# Designing a nanobody against FliS

The target is the flagellar protein FliS from Sphingomonadales: MEGASPHRLVSILYEELQNALAGAIRAREGGQDVAANSQMARAKSILAALEAGLDFDRGGTLATTLCGIYRAMQRQLANTPNDVEKLNEVRSGVANLAESWRALVA

The starting nanobody, numbered sequentially along its chain, is: QVQLVESGGGLVQAGGSLRLSCAASRSTIRLYLMGWYRQAPGKQRELVADILDSGRIRYADSVKGRFTIARDNAKNTAYLQMNSLKPEDTAVYYCNAATLSGGILNLWGQGTQVTVSS

Backbone model:
């Protein structure tokens, strides 16, 4: 069991991304746009950090694949920030990433 | 660059309390995660507690209810209050932090000794 390894830090960020998206969705559904915007900003910050943290020299094809996924999610959040259905699609994608990531050995 | 400085360790009797502090050397850097790990002689380093900039906290099962973590984001400082200390809590305690600036940067302190005598 490693401590704050790169693998664990990414796992934590996936959890926080899911939490931020869930918070944004709940806020949109409740008509609380200021709260929703705050949660969206956190989600975007997390995605930017995940993308910036990719190691293409050591990560190879996985890093390239993750880069594409993170950029697609960033585009979706930028293009449809008020669309709860699209936010849920991103949230589901993050859940799938988190599951796959947990199965890896860092 | 950024350094983490732990303080507050020492020798204490079983049942006693200690408070650890961990401060980042540069107050302008944004730390996403701060926490403590510990390593007893001959054992692997293990998580004790961590806290996100949002305030979300995690504890190891072995310390839950006895230890409390908090942070002061303005000072880039985390605190670990350790109550009801047991001999098995004896270890070197290492501060850990992560920043999101330019990717994910993982930082470690040099460690502070905690010794709990029976």
């Amino acid at each position: 069991m490693e401590g704050a390894s790169p693998h664990r830090l990414v796992s934590i960020l996936y959890e926080e991304l899911q939490n931020a998206l869930a918070g944004a969705i709940r806020a949109r559904e409740g008509g609380q746009d200021v709260a929703a915007n705050s949660q969206m900003a956190r989600a975007k910050s997390i995605l930017a950090a995940l993308e910036a943290g990719l190691d293409f020299d050591r990560g190879g094809t996985l890093a390239t694949t993750l880069c594409g996924i993170y950029r697609a999610m960033q585009r979706q959040l930028a293009n449809t920030p008020n669309d709860v259905e699209k936010l849920n699609e991103v949230r589901s994608g993050v859940a799938n990433l988190a599951e796959s990531w947990r199965a890896l050995v860092a | 660059q950024v350094q983490l400085v732990e303080s507050g360790g020492g020798l204490v009797q079983a049942g006693g309390s200690l408070r650890l502090s961990c401060a980042a050397s540069r107050s302008t850097i944004r730390l996403y995660l701060m926490g403590w790990y510990r390593q007893a002689p001959g054992k692997q380093r293990e998580l004790v507690a961590d806290i996100l900039d949002s305030g979300r906290i995690r504890y190891a099962d072995s310390v839950k209810g006895r230890f409390t973590i908090a942070r002061d984001n303005a000072k880039n400082t985390a605190y670990l209050q350790m109550n009801s200390l047991k001999p098995e809590d004896t270890a070197v305690y290492y501060c850990n932090a992560a920043t999101l600036s330019g990717g994910i940067l993982n930082l470690w302190g040099q460690g502070t000794q905690v010794t709990v005598s029976s």

Every structure here, and every gain, loss or tie in binding, is computed rather than measured.

## The nanobody's CDR loops

What happens when Y32I/D53L/R56F/I104P makes all three CDRs more hydrophobic? The variant ranks worse, and the start remains the working design. Neither has a reliable placement on FliS, so contacts cannot explain the difference.

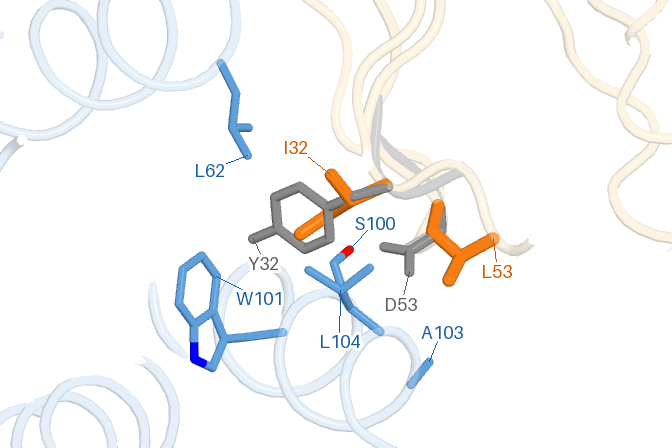
Y32I and D53L overlaid in the new pose near target L62, W101 and L104, with old side chains gray, new ones orange and target residues blue. These views use one predicted model apiece and draw its polar contacts as dashes; the discussion ignores those that don't recur across predictions.

How does I104R, a positive charge in CDR3, fare alone? Predicted affinity falls. The model still settles on no binding mode, leaving the cause unclear.

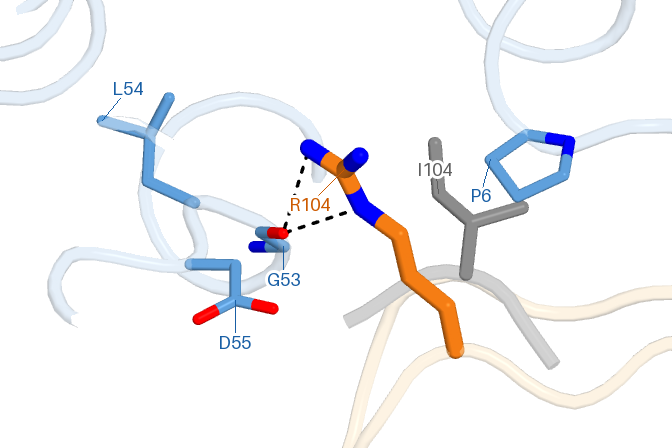
I104R overlaid in the new pose near target P6, L54 and D55.

What about the more conservative L31F/Y32F/L52V/N106D? This variant is predicted to bind more tightly and becomes the working design. A defined interface appears: F32 in CDR1 rests against target I12, L13 and E16, V52 in CDR2 against target E16, and D106 in CDR3 against target L9. F31 makes no lasting contact. A ring without a hydroxyl plausibly suits this largely nonpolar helical surface, though the four mutations share the credit.

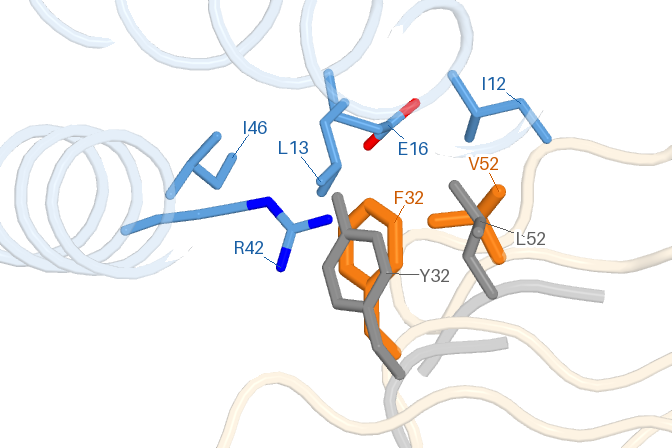
Y32F and L52V beside target I12, L13, E16 and R42.

## The loops and the target's helices

Does L33M/S54Y/R56D/I104R help or hurt? Predicted binding is much weaker, and the pose becomes uncertain. In the working design, L33 touches target I12, S54 hydrogen-bonds to target E16, R56 forms salt bridges with target E15 and E16, and I104 lies on target L9 and L13. An aspartate facing two glutamates is one likely problem.

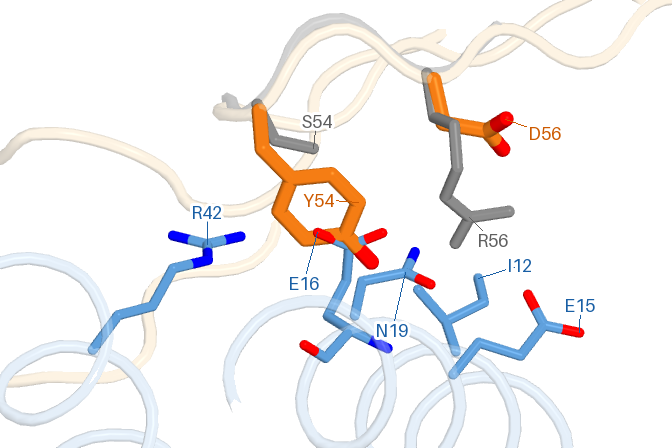
R56D and S54Y placed in the earlier pose near target E15, E16 and R42.

How does F32L/R56K/L100G/D106T compare? It ranks far worse, with no dependable pose. Lysine keeps the charge at 56, but leucine offers less surface than F32, and glycine removes the side chain with which L100 covers target L13 and A49. The thinner hydrophobic packing may be responsible, though the D106 contact with target L9 is also at stake.

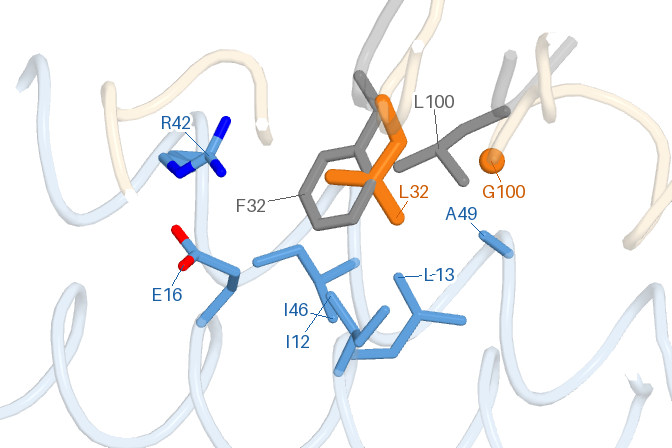
F32L and L100G near target I12, L13 and A49.

What do two arginines in CDR3, S101R/I104R, do? Predicted affinity is about unchanged, and the working design stays. Position 101 has no consistent contact before or after. R104 gives up the isoleucine's packing on target L9 and L13, and binder L100 loses target L13, so the contacts do not explain the tie.

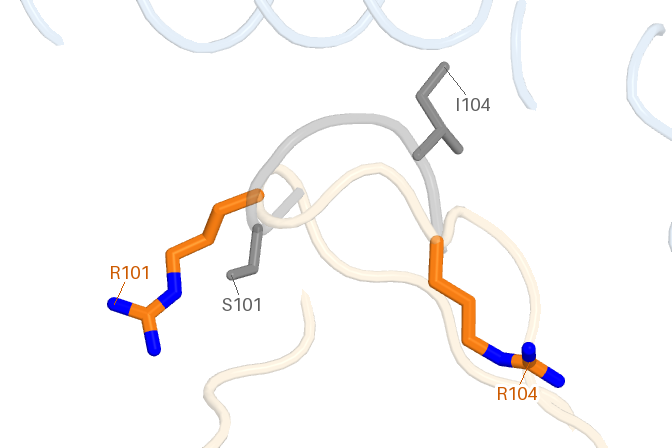
S101R and I104R overlaid in the new pose, with no target residue close enough to draw.

And the charge rearrangement F32K/R56L/L100K/I104E? It is predicted to impair binding severely, and no clear pose survives. Three hydrophobic residues that meet target L13 become charged, while R56 loses the charge that pairs with target E15 and E16. Charges are costly to bury against nonpolar side chains, which probably contributes.

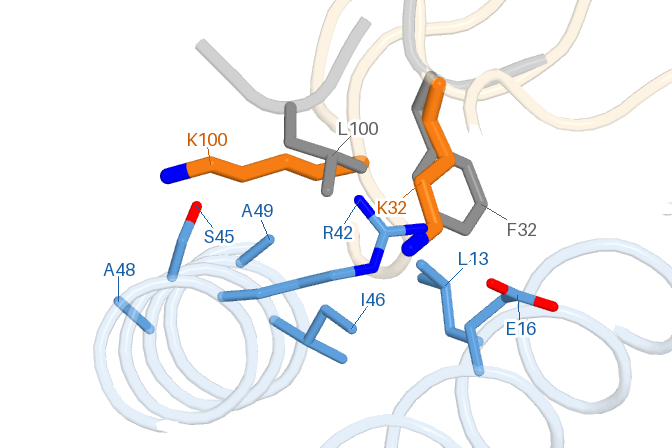
F32K and L100K placed in the earlier pose near target L13, E16 and A49.

What follows from F32Y/V52L, which restores two starting residues? Predicted affinity drops steeply, and the placement is again unreliable. Binder F31 and D106 are therefore not enough, and at least one of F32 and V52 matters. Both touch target E16, where an added hydroxyl or a longer branch may not fit.

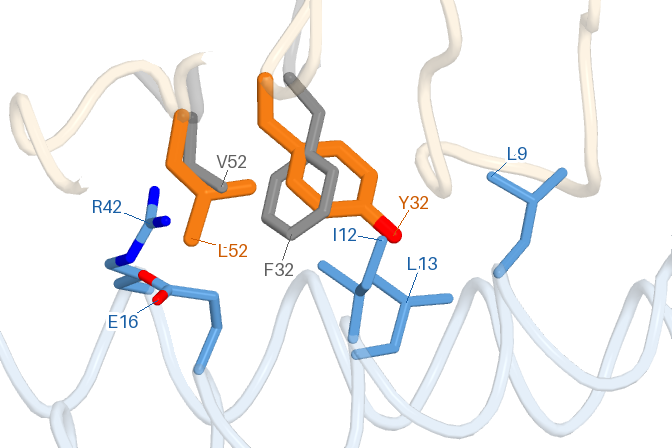
F32Y and V52L placed in the earlier pose near target I12, L13 and E16.

Where does L33W/R58E lead? The variant is predicted to bind far more weakly and has no settled pose. R58, in CDR2, sits close to the like-charged target R8, so glutamate looks reasonable on paper. Tryptophan may be too bulky where L33 meets target I12, but the two effects cannot be separated.

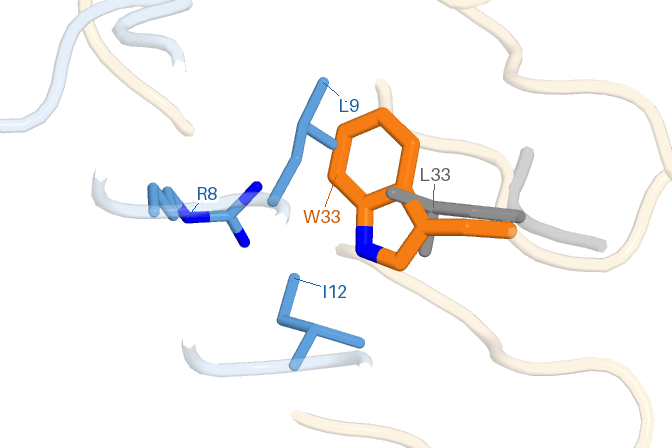
L33W placed in the earlier pose near target R8, L9 and I12.

## CDR3 and CDR2

What does A98L/I104R do in CDR3? Predicted binding is stronger, and both mutations enter the working design. L98 meets target L9 as alanine did, with more hydrophobic surface to offer. R104 keeps target L9, leaves L13 and hydrogen-bonds to the target's A4 backbone. In the framework, W108 shifts from target A4 to G3, and Y37 loses a hydrogen bond to target R8. Given its earlier showings, R104 seems to depend on its surroundings, perhaps including L98.

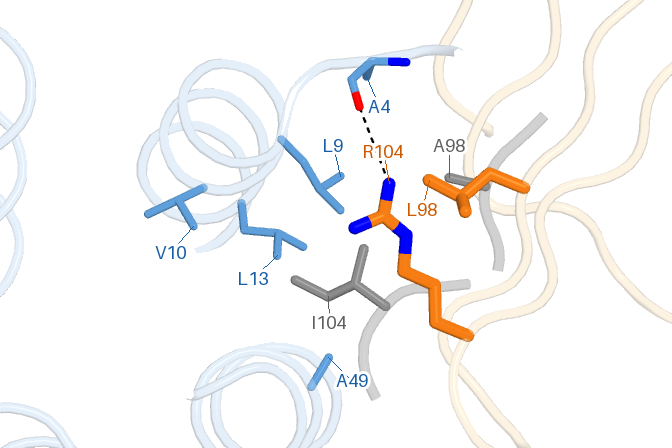
A98L and I104R near target A4, L9 and L13.

How much difference does R58T alone make? Predicted affinity rises sharply, and this becomes the working design. Where arginine brought a positive charge near target R8, threonine packs against that residue and hydrogen-bonds to it. Trading repulsion for a small polar partner likely explains the gain. Binder R104 also gains contact with target E2, and binder D106 bonds to the target's G3 backbone. The gain comes even though binder R56 loses its salt bridge to target E16 and now lies near target R8.

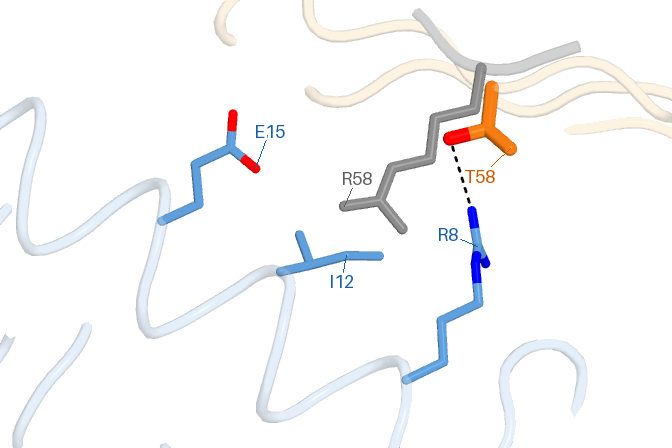
R58T beside target R8, I12 and E15.

What if D50S/R104E removes one charge and reverses another? The variant ranks far worse and lacks a reliable pose. In the working design, D50 forms a salt bridge with target R8, and R104 forms one with target E2. Serine cannot supply the first, and glutamate would be expected to repel E2.

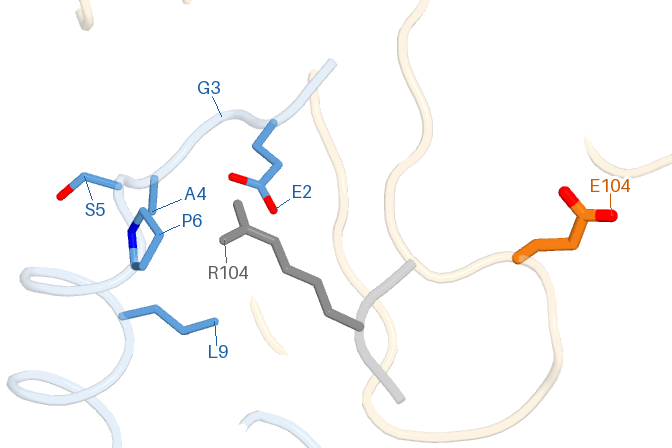
R104E placed in the earlier pose near target E2, A4 and L9.

How does V52Y/R56V/L100N/G103S turn out? Predicted binding is greatly weakened, and the pose is unresolved. Tyrosine may crowd target E16, valine cannot replace the R56 salt bridge to target E15, and asparagine puts a polar group against target L13 and A49. G103 has no regular contact to lose. Any of these mutations could contribute.

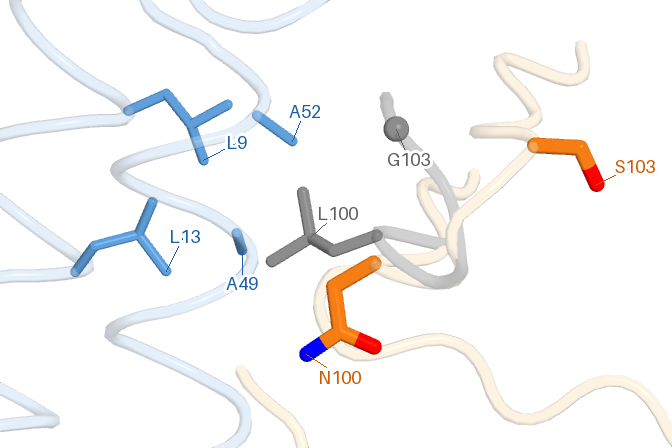
L100N and G103S placed in the earlier pose near target L9, L13 and A49.

## The target's helices and N-terminal loop

Does it matter if L100M swaps one hydrophobic residue for another? The variant is predicted to bind more weakly. Methionine keeps target L13 and A49 and adds I46, but binder T58 stops packing on target R8, and binder R104 on target E2. Branched leucine may hold the interface in better register than flexible methionine, so an extra contact need not be a gain.

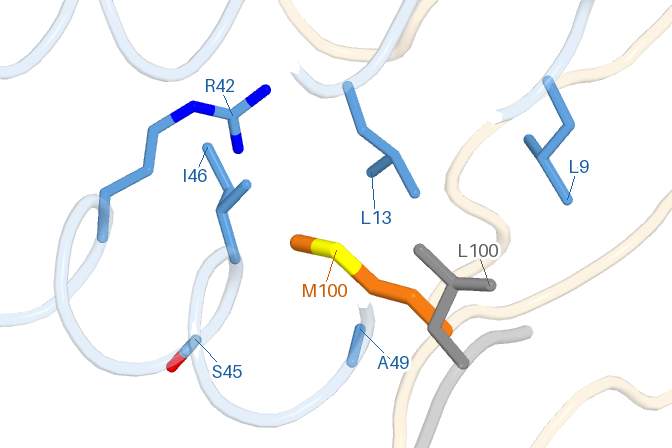
L100M near target L13, I46 and A49.

What does the reversion R104I reveal? Predicted affinity falls. Isoleucine still touches target L9 but makes neither the salt bridge to target E2 nor the hydrogen bond to the A4 backbone, and binder D106 loses its packing on E2. In this background, arginine appears to be useful for its polar tip.

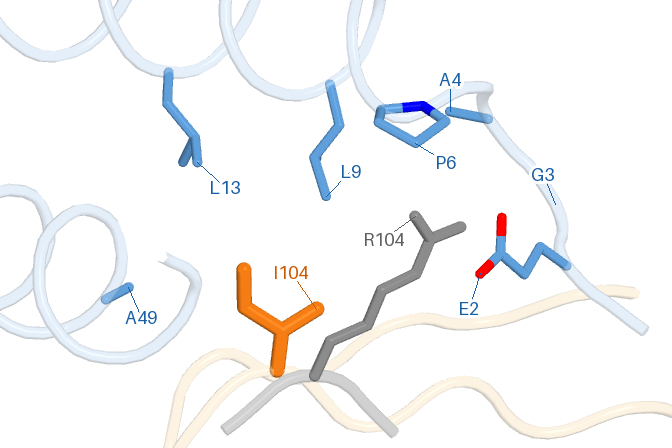
R104I near target E2, A4 and L9.

What comes of V52L/D53G in CDR2? It is predicted to impair binding heavily, leaving no trustworthy pose. Glycine removes a negative charge near target E16, but also the D53 salt bridge to target R42. Leucine again replaces the compact V52 beside target E16, and either mutation could account for the loss.

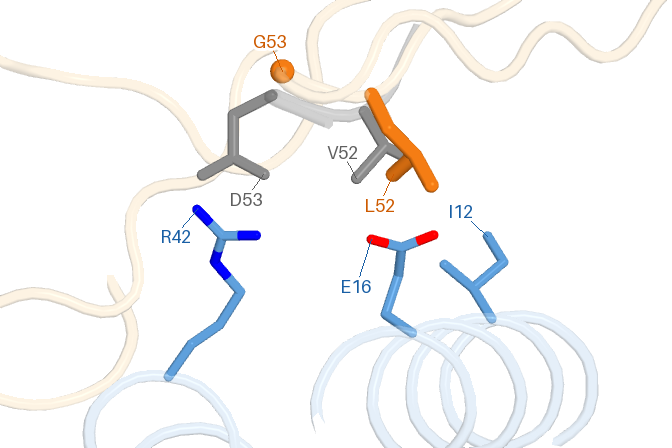
V52L and D53G near target I12, E16 and R42.

How does D106N, which keeps the shape but drops the charge, compare? It ranks worse. Aspartate packs on target E2 and hydrogen-bonds to the G3 backbone, whereas asparagine only grazes target M1, E2 and G3. Binder R104 also loses its links to target E2 and A4, suggesting that D106 helps organize this whole corner.

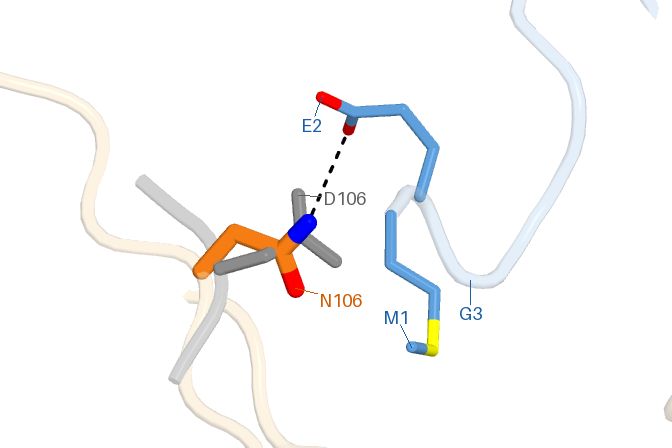
D106N beside target M1, E2 and G3.

What happens when F32G/D106Y removes one ring and adds another? Predicted binding is far weaker, with no well-defined pose. Glycine has no side chain to cover target I12, L13 and E16, and tyrosine is unlikely to reproduce the short aspartate's bond to the target's G3 backbone.

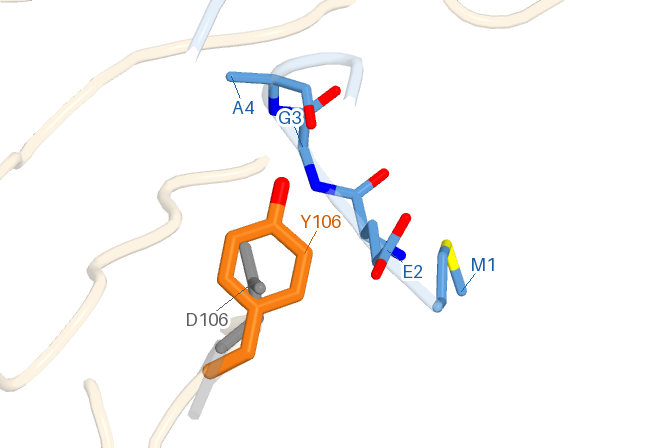
D106Y placed in the earlier pose near target M1, E2, G3 and A4.

What effect does R104P have on CDR3? The variant is predicted to bind more weakly. Proline touches target G53 instead of E2, A4 and L9. Binder W108 gains contact with target E2, but that apparently does not make up for the arginine's salt bridge and hydrogen bond.

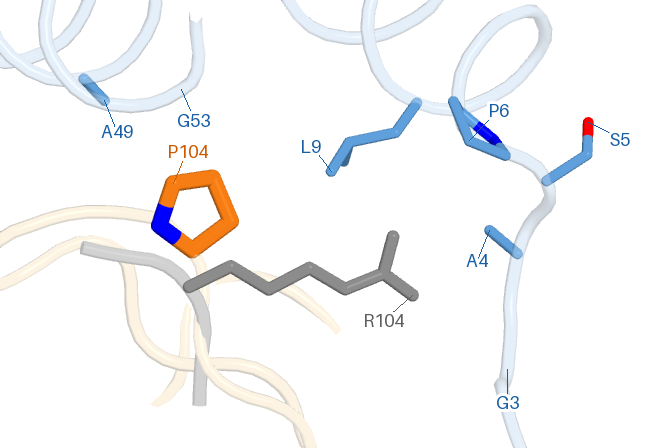
R104P near target A4, L9 and G53.

## The complete interface

The best design is the one reached with R58T. It carries L31F/Y32F/L52V/R58T/A98L/I104R/N106D, ranks far better than the start and has a confidently predicted interface.

Its sequence is: QVQLVESGGGLVQAGGSLRLSCAASRSTIRFFLMGWYRQAPGKQRELVADIVDSGRITYADSVKGRFTIARDNAKNTAYLQMNSLKPEDTAVYYCNALTLSGGRLDLWGQGTQVTVSS

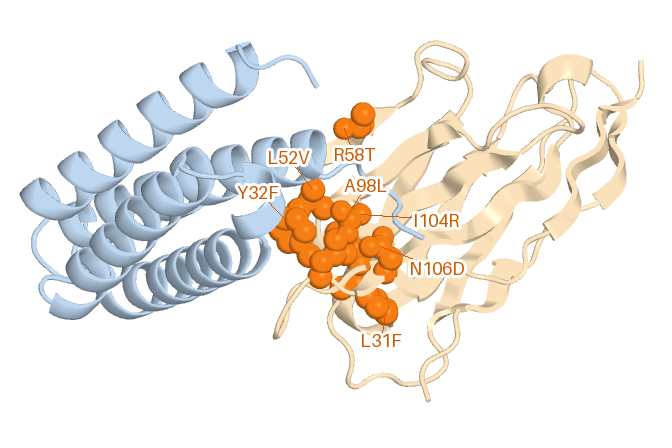
The final complex, with the target pale blue, the binder pale orange and side chains that differ from the start as orange spheres.

The predictions favor hydrophobic cover for target L9, I12, L13 and A49, supplied by the binder's F32, L98 and L100, with a compact V52 against target E16. Leucine is preferred over methionine at 100, while the preferences at 32, 52 and 98 rest on combined mutations.

Around that patch, they favor matched polar partners. Target R8 is served by an acidic D50 and a small, neutral T58, the clearest single gain. Binder R56 pairs with target E15, S54 with target E16, and D53 with target R42. For the target's N-terminal loop, the predictions prefer arginine at 104 and aspartate at 106 once the rest of the interface is in place, with framework Y37, R45 and W108 adding contacts.

The changes to avoid, according to the predictions, are a positive charge at binder position 58 and the loss of charge at 104 or 106. Less certainly, because they were tried only in combination, they also include glycine or polar residues at 32 and 100, larger side chains at 33 and 52, and the removal of salt bridges from CDR2.